Target, the 13 kDa ribonucleoprotein-associated protein: MSAQPNPKAFPLANAQLTNQILDLIQQAQHYKQLKKGANEATKTLNRGICEFIVMTADVEPIEIVLHLPLLCEDKNVPYVFLPSKTALGRACGVSRPVIAASVTTNEARELNAQIQAVKNEIEKLLI

Starting antibody Fv (chains numbered sequentially; H: marks heavy, L: light, and unprefixed residues are the target's): VH: DVQLKQSGSSLVQPSQSLSVTCTVSGFSQTFHGIHWVRQSPGKGLEWLGVINWLGKKFYNAAFISRLSITKDNSKSQVFFKMNSLQARDTAIYYCARMGLGALRPSNTDYWGQGTSVTVSS VL: DIQVTQTPSSLSASLGGKVTITCKTSQDIGRQLAWYQHKPGKGPRLLIHYTSRLQPGIPSRFSGSGSGRDYSFSISNLEPEDIATYYCLQYNNGVTFGGGTKLEIK

In silico complex, binder last:
């Protein structure tokens, strides 16, 4: 069954929310509020500077990112899965797939309202 | 062992408020959402709302104007309040930890015993 | 809000037989659909999550399938304890129960 999303990739963003998140990630990269990769995302969570975490549902094996949901829950940080690691890589400004990313805190940046709007949409999925 | 115990009044006069307390044990509600569901003779199961592990509240649109869900983590309690009850609100009200899509080791549902509420006409 | 249409509203079937219940959603829910059993005097019981994943202790004669907006649930080798009302529940965006299907065994 080649087209089914991975059931462990919960919650999964729909197309509208995916586009909103990818647009924000491009801006976060520009404003240096983005860390790419599962290891860098882990560091931002442990340092308390993470606003939210994205992962991708098409990573194989998916278990390489599954510590992130548990850490996010422990740190009270929202998280979401996007459908495509290739699309996330492009939004992150790299020519390779990206399986996880962290949007980080910055007190004086114009992204704060947009970050909060995305966080609110993600939080609706974390029931 | 995981338990959800419900307390609160079961007889309510029209236009008054229903309050139900769900006391949880065997897990931390800071890691799990607590849902409220009712079962009525005419409509079966209806989802009413949730307070999630981040403390955010989401309500069924049909109930949002008269429903309030809050919690006190230090007491392991979730509070459900619904205002302006009418006869159509006669139902059994449940709190639940629903294992929908969770990655935690225990993905099993846990339900309170239910609070049977009759709104006298 | 995502609408959920569950059919049929009631079923009558023989012991040892098979029944199938369907749920249709107003939009793609990414297989985030559960099936519940509800018996009088008891709380609802989760049988299946994520379309087809049986909960621990649920017999394999219960099954679920589907994708997109179309989902189904089946019970094979019907037993007397299967008399109940069955509900689907979507949890992709908000939470919505289907209208329920009352199963009787004749």
């Amino acid at each position: 069954m080649s087209a089914q999303p991975n059931p462990k990739a919960f919650p999964l963003a729909n197309a509208q929310l995916t586009n909103q998140i990818l647009d924000l990630i491009q801006q976060a990269q520009h404003y240096k509020q983005l860390k790419k990769g599962a290891n860098e995302a882990t560091k931002t969570l442990n340092r308390g500077i993470c606003e939210f975490i994205v992962m991708t549902a098409d990573v194989e094996p998916i278990e390489i990112v599954l510590h992130l949901p548990l850490l996010c829950e422990d740190k009270n940080v929202p998280y979401v899965f996007l459908p495509s690691k290739t699309a996330l890589g492009r939004a992150c400004g790299v020519s390779r797939p990206v399986i996880a990313a962290s949007v980080t805190t910055n007190e004086a940046r114009e992204l704060n309202a947009q970050i909060q709007a995305v966080k609110n949409e993600i939080e609706k999925l974390l029931i | 062992d995981v338990q959800l115990k419900q307390s609160g009044s079961s007889l309510v006069q029209p236009s008054q408020s229903l309050s139900v307390t769900c006391t949880v044990s065997g897990f931390s509600q800071t890691f799990h959402g607590i849902h409220w569901v009712r079962q009525s003779p005419g409509k079966g199961l209806e989802w009413l709302g949730v307070i999630n592990w981040l403390g955010k509240k989401f309500y069924n649109a049909a109930f949002i104007s008269r429903l309030s869900i809050t919690k006190d983590n230090s007491k392991s309690q979730v509070f459900f309040k619904m205002n302006s009850l009418q006869a159509r609100d006669t139902a059994i009200y449940y709190c639940a930890r629903m294992g929908l899509g969770a990655l935690r080791p225990s993905n099993t549902d846990y339900w309170g015993q239910g609070t049977s509420v009759t709104v006298s006409s | 809000d995502i609408q959920v249409t569950q059919t049929p509203s009631s079923l009558s079937a023989s012991l040892g037989g098979k029944v199938t219940i369907t749920c249709k959603t107003s939009q793609d829910i990414g297989r985030q659909l559960a099936w519940y059993q509800h018996k009088p005097g008891k709380g609802p019981r989760l049988l299946i999550h994520y379309t087809s994943r049986l909960q621990p202790g649920i017999p394999s004669r219960f099954s679920g399938s589907g994708s997109g907006r179309d989902y189904s649930f089946s019970i094979s080798n019907l037993e007397p304890e299967d008399i109940a009302t069955y509900y689907c529940l979507q949890y992709n965006n908000g939470v919505t129960f289907g209208g329920g299907t009352k199963l009787e065994i004749k």

All structures and outcomes here are computed predictions, not measurements, and real binding may differ.

## Candidate 1

H:Leu103 rests on Pro69, L:Gln32 grazes Phe10 and Leu12, and L:Tyr50 meets Pro7 and hydrogen-bonds to the Pro5 backbone. Are H:L103Y, L:Q32K and L:Y50N worth making?

Result: Probably not; binding is predicted to fall. No reliable pose emerges, perhaps partly because asparagine cannot match tyrosine's reach. The starting design remains the baseline.

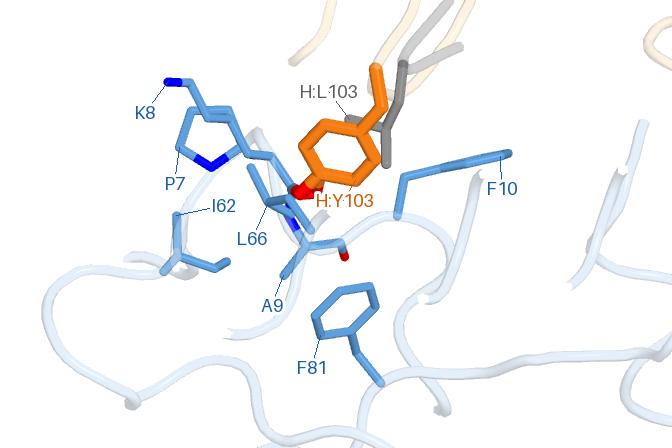
H:L103Y near Pro7, Phe10 and Leu66, with the old side chain gray, the new one orange and target residues blue. Here and below, any dashes link polar atoms that lie close in one sampled model; the discussion ignores those that don't recur across predictions.

## Candidate 2

H:Gly101 brushes Phe10, while L:Arg31 lies against Gln4 and hydrogen-bonds to it. Would H:G101R with L:R31K be a gain or a loss?

Result: A large predicted loss. The binder cannot be placed with confidence, so contacts offer no explanation.

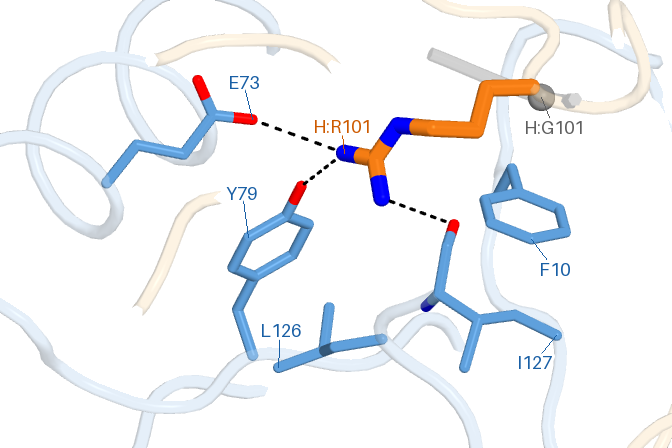
H:G101R beside Phe10, Glu73 and Tyr79.

## Candidate 3

H:Phe58 lies against Glu123 and Lys124, and L:Arg31 holds Gln4. Does H:F58W with L:R31V improve or worsen predicted binding?

Result: It worsens it greatly, leaving the modelled pose uncertain. Valine's side chain cannot hydrogen-bond and tryptophan may be too bulky; either could be responsible.

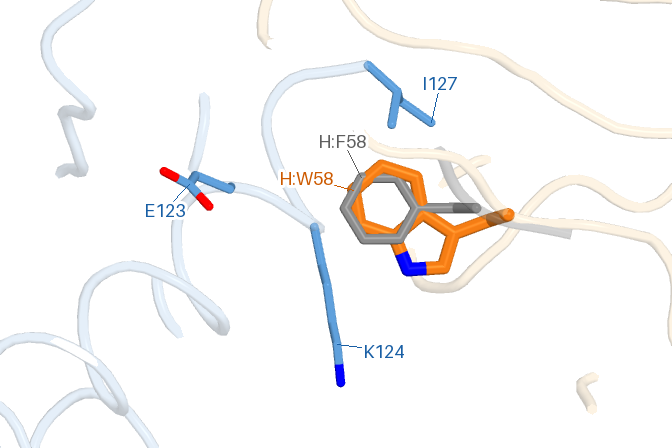
H:F58W beside Glu123, Lys124 and Ile127.

## Candidate 4

H:Ala102 has no steady partner, and L:Asn92 just reaches Leu125. Could H:A102P and L:N92F tighten the modelled hold?

Result: Yes, a tighter hold is predicted, and both substitutions enter the baseline. H:Pro102 sits on Phe10 and L:Phe92 on Asn14, while H:Leu103 gains Pro7 and L:Tyr91 gains Ile127. Proline may stiffen CDR-H3 and phenylalanine may add contact surface, though their shares cannot be separated.

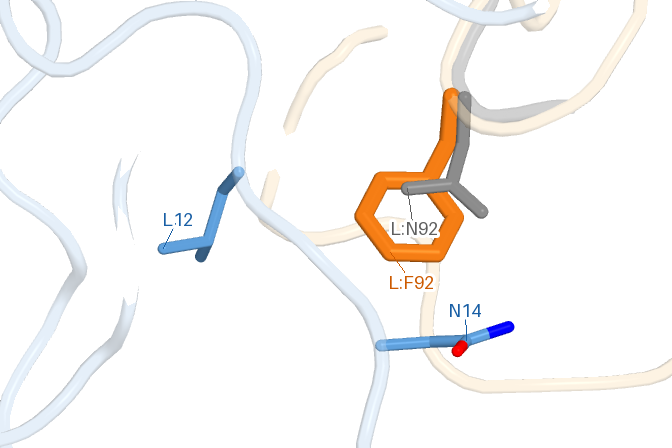
L:N92F beside Leu12 and Asn14.

## Candidate 5

H:Phe31 touches Glu73; H:Trp53 spans Glu73, Asn76, Tyr79 and Leu126; L:Gly30 skims Pro5. Is predicted binding better after H:F31N, H:W53N and L:G30Y, or not?

Result: It is predicted to be far worse, with no dependable pose. Trading two aromatic side chains for small polar ones plausibly strips away packing around Glu73.

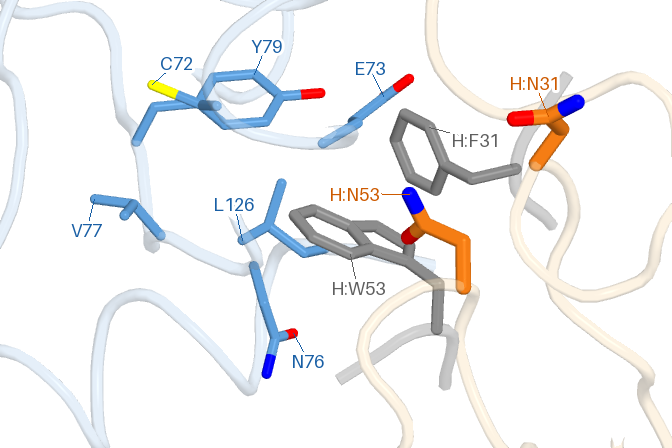
H:W53N and H:F31N near Glu73, Asn76 and Tyr79.

## Candidate 6

H:Phe58 covers Glu123 and Lys124, and H:Leu103 now leans on Pro7. Does the H:F58M, H:L103Y variant retain less predicted affinity than the baseline?

Result: Yes, much less is expected, and its placement is unresolved. Both positions have now changed in two losing candidates, suggesting that the original residues fit better, although neither is tested alone.

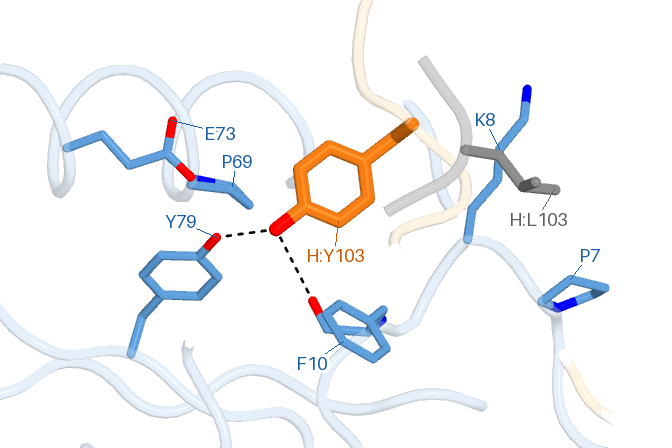
H:L103Y near Pro7, Phe10 and Pro69.

## Candidate 7

H:Phe31 rests against Glu73, while L:Gly94 makes no lasting contact. Are H:F31K and L:G94L worth making?

Result: Probably, yes. A large gain in binding is predicted, and both are carried forward. H:Lys31 has no steady partner and L:Leu94 only grazes Lys124 and Ile127, while Ile127 trades contact with L:Tyr91 for H:His35. These contacts hardly explain the gain, though lysine may suit the acidic surroundings of Glu73.

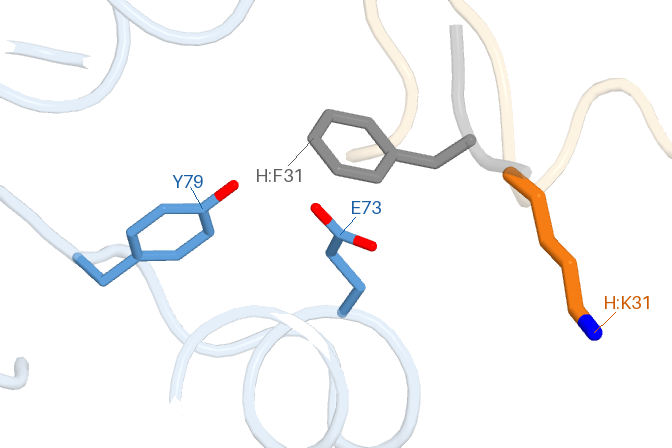
H:F31K beside Glu73 and Tyr79.

## Candidate 8

H:Arg104 forms a salt bridge with Glu73, and L:Asn93 has no stable contact. Would H:R104P with L:N93D be a gain or a loss?

Result: A large predicted loss. Neither new residue engages the target steadily. H:Val50 gains Ile127, and H:Leu103 moves from Pro7 to Lys8. The likely cost is a salt bridge removed with nothing to replace it.

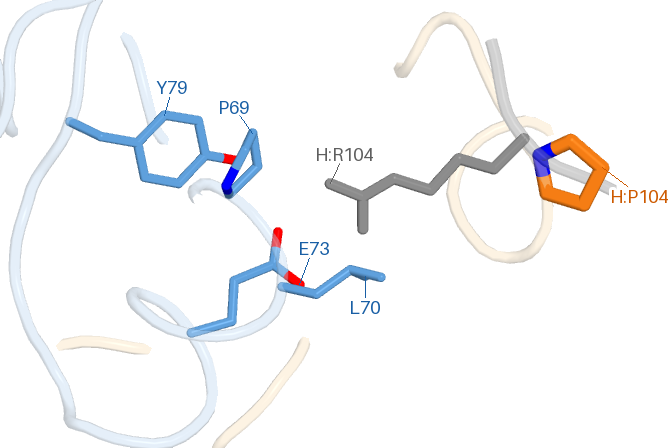
H:R104P near Pro69, Leu70 and Glu73.

## Candidate 9

H:Gly101 skims Phe10, H:Leu103 meets Pro7, and L:Asn93 lacks a partner. Do H:G101R, H:L103G and L:N93D improve or worsen predicted binding?

Result: They worsen it sharply in the model. H:Arg101 lies on Phe10 and pairs with Glu73, and H:Arg104 gains a hydrogen bond to Tyr79, but H:Gly103 scarcely reaches Pro7 and Lys8. Lost leucine packing or altered loop flexibility may outweigh the new bonds.

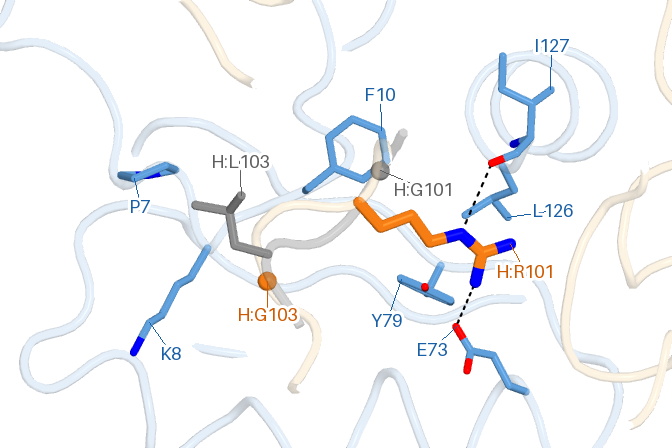
H:G101R and H:L103G near Pro7, Phe10 and Glu73.

## Candidate 10

H:Trp53 contacts Glu73, Tyr79 and Leu126, while H:Gly101 brushes Phe10. Could H:W53L and H:G101R tighten the modelled hold?

Result: No, a looser hold is predicted. H:Leu53 keeps Glu73 and Leu126 but loses Tyr79. H:Arg101 meets Phe10, bridges to Glu73 and hydrogen-bonds to Tyr79. H:Leu103 leaves Pro7 for Leu66 and Pro69, hinting that accommodating arginine distorts CDR-H3.

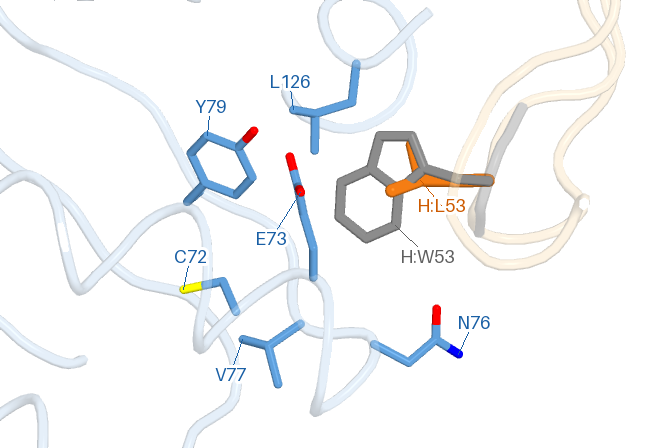
H:W53L beside Glu73, Tyr79 and Leu126.

## Candidate 11

H:Asn52 hydrogen-bonds to the backbones of Glu123 and Leu126 and nestles against Leu126 and Ile127. H:Pro102 touches Phe10, and L:Phe92 touches Asn14. Is predicted binding better after H:N52F, H:P102W and L:F92S?

Result: No, it is expected to be much worse, and no convincing pose is found. Phenylalanine cannot supply asparagine's hydrogen bonds, a plausible cause, although the other substitutions may contribute.

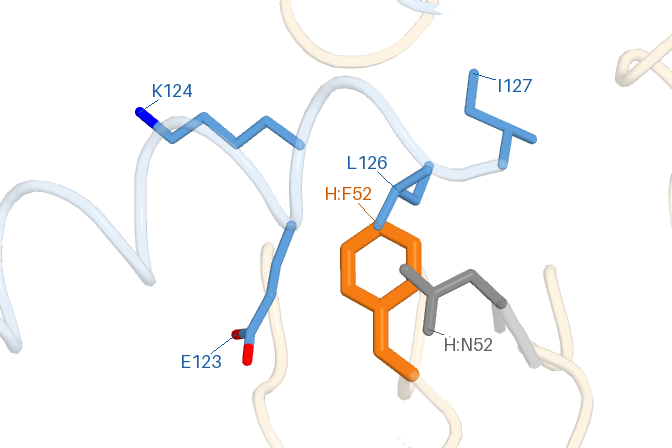
H:N52F among Glu123, Leu126 and Ile127.

## Candidate 12

H:Gly101 grazes Phe10, H:Pro102 rests on it, and L:Phe92 meets Asn14. Does the H:G101R, H:P102V, L:F92L variant retain less predicted affinity than the baseline?

Result: Yes, far less is expected. H:Arg101 again engages Phe10 and Glu73, H:Val102 turns to Pro7 and Lys8, and L:Leu92 only skims Leu12 and Leu125. H:Leu103 moves to Leu66 and Pro69. Every candidate carrying H:G101R has lost, so this loop may need glycine's small size or backbone freedom.

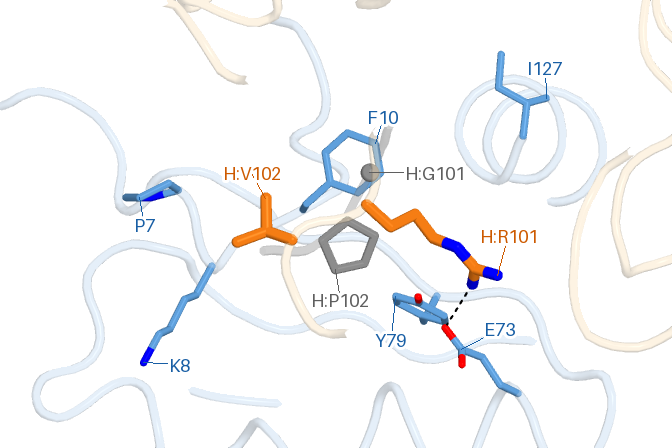
H:P102V and H:G101R near Pro7, Phe10 and Glu73.

## Candidate 13

H:Trp53 covers Glu73, Tyr79 and Leu126, and L:Tyr91 lies against Phe10. Are H:W53N and L:Y91K worth making?

Result: Probably not; binding is predicted to fall steeply. L:Lys91 contacts Ile127 and hydrogen-bonds to its backbone, but H:Asn53 merely brushes Asn76, and H:Asn52 loses both hydrogen bonds to the target backbone. A hydrophobic residue at H:53 may help keep CDR-H2 seated.

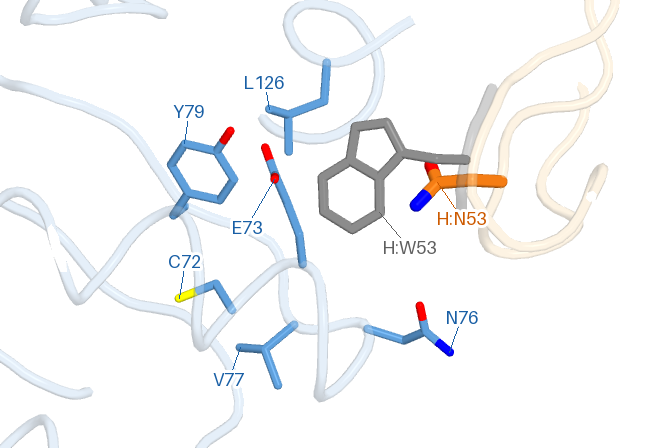
H:W53N near Asn76, Tyr79 and Leu126.

## Candidate 14

H:Trp53 touches Glu73, Tyr79 and Leu126, H:Arg104 pairs with Glu73, and L:Asn93 has no steady partner. Would H:W53L, H:R104P and L:N93D be a gain or a loss?

Result: A predicted gain, and all three join the baseline. The pose shifts: H:Leu53 keeps Glu73 and Leu126 and adds a backbone-to-backbone hydrogen bond with Leu126. H:Pro104 only grazes Pro7, but H:Lys31 takes over the Glu73 salt bridge, and L:Asp93 forms another with Lys124. H:Asn52 gains a hydrogen bond to Glu123 while losing its bond to Leu126.

Only H:W53L separates this from candidate 8, so leucine makes the difference in this setting, perhaps by letting the binder settle where those charges can pair. Candidate 10 shows that it does not guarantee a gain.

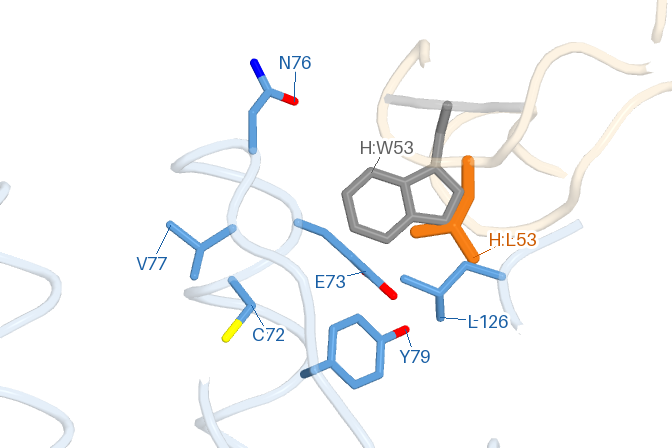
H:W53L near Glu73, Asn76 and Leu126.

## Candidate 15

H:Leu54 sits against Asn76, Pro78 and Leu126, H:Leu103 now touches Pro5, and L:Asp93 pairs with Lys124. Do H:L54Y, H:L103F and L:D93E improve or worsen predicted binding?

Result: They worsen it greatly, and the modelled pose moves. H:Tyr54 hydrogen-bonds to the Val77 backbone and H:Phe103 meets Lys8 and Leu66, but L:Glu93 loses Lys124. H:Lys31 switches from Glu73 to Asp74, and the hydrogen bonds gained in candidate 14 disappear. The larger side chains may push the interface out of register.

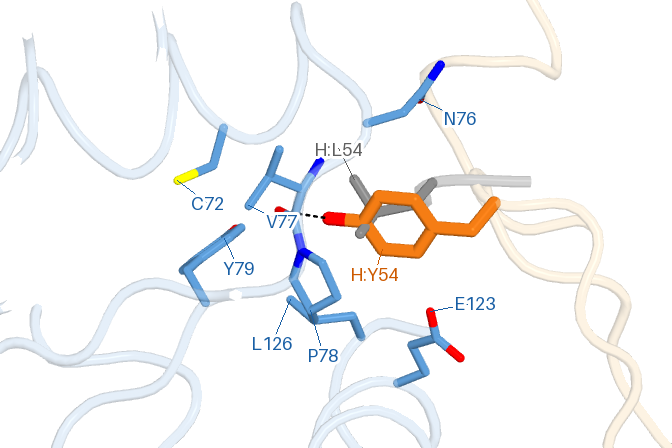
H:L54Y among Asn76, Val77, Glu123 and Leu126.

## Candidate 16

H:Asn52 hydrogen-bonds to Glu123 and touches Leu126 and Ile127. H:Phe58 covers Glu123, Lys124 and Ile127, while L:Phe92 skims Asn14 and Gln16. Could H:N52L, H:F58W and L:F92V tighten the modelled hold?

Result: No, a much looser hold is predicted, with no trustworthy pose. Lost hydrogen bonding and crowding near the target's C-terminus are plausible causes.

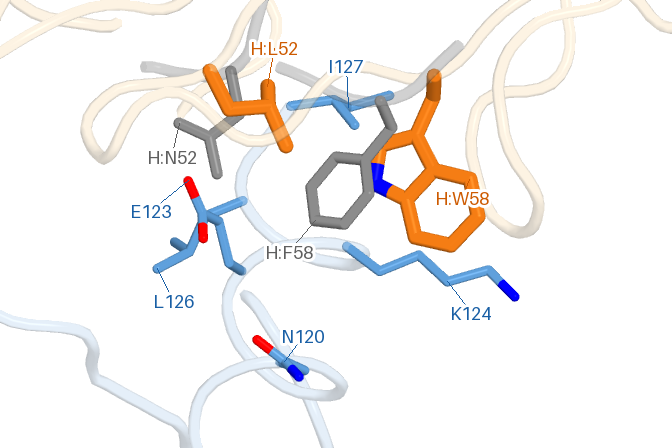
H:N52L and H:F58W near Glu123, Lys124 and Ile127.

## What the predictions favor

Candidate 14 is the best design, predicted to bind far better than the start. It carries H:F31K, H:W53L, H:A102P, H:R104P, L:N92F, L:N93D and L:G94L.

Final sequence: VH: DVQLKQSGSSLVQPSQSLSVTCTVSGFSQTKHGIHWVRQSPGKGLEWLGVINLLGKKFYNAAFISRLSITKDNSKSQVFFKMNSLQARDTAIYYCARMGLGPLPPSNTDYWGQGTSVTVSS VL: DIQVTQTPSSLSASLGGKVTITCKTSQDIGRQLAWYQHKPGKGPRLLIHYTSRLQPGIPSRFSGSGSGRDYSFSISNLEPEDIATYYCLQYFDLVTFGGGTKLEIK

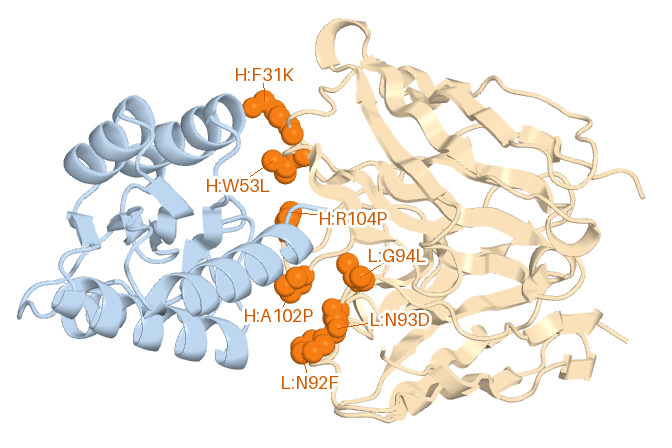
The final complex, with the target pale blue, the binder pale orange and side chains that differ from the start as orange spheres.

The predictions favor a grip on the target's C-terminal stretch, Glu123 to Ile127, carried mainly by CDR-H2. They favor a small hydrogen-bonding asparagine at H:52, hydrophobic leucines at H:53 and H:54 against Leu126, and phenylalanine at H:58. H:His35 and H:Val50 enclose Ile127, while H:Lys56 lies on Glu123 and L:Leu94 on Lys124.

Around this core, they favor complementary charges, with H:Lys31 facing Glu73 and L:Asp93 facing Lys124, and a CDR-H3 that keeps H:Gly101 and H:Leu103 alongside its prolines.

They disfavor asparagine at H:53, arginine at H:101, hydrophobic replacements at H:52, tryptophan or methionine at H:58, aromatics or glycine at H:103, and leaving Glu73 without a positive partner. Each of these comes bundled with other substitutions, so the individual warnings remain inferences.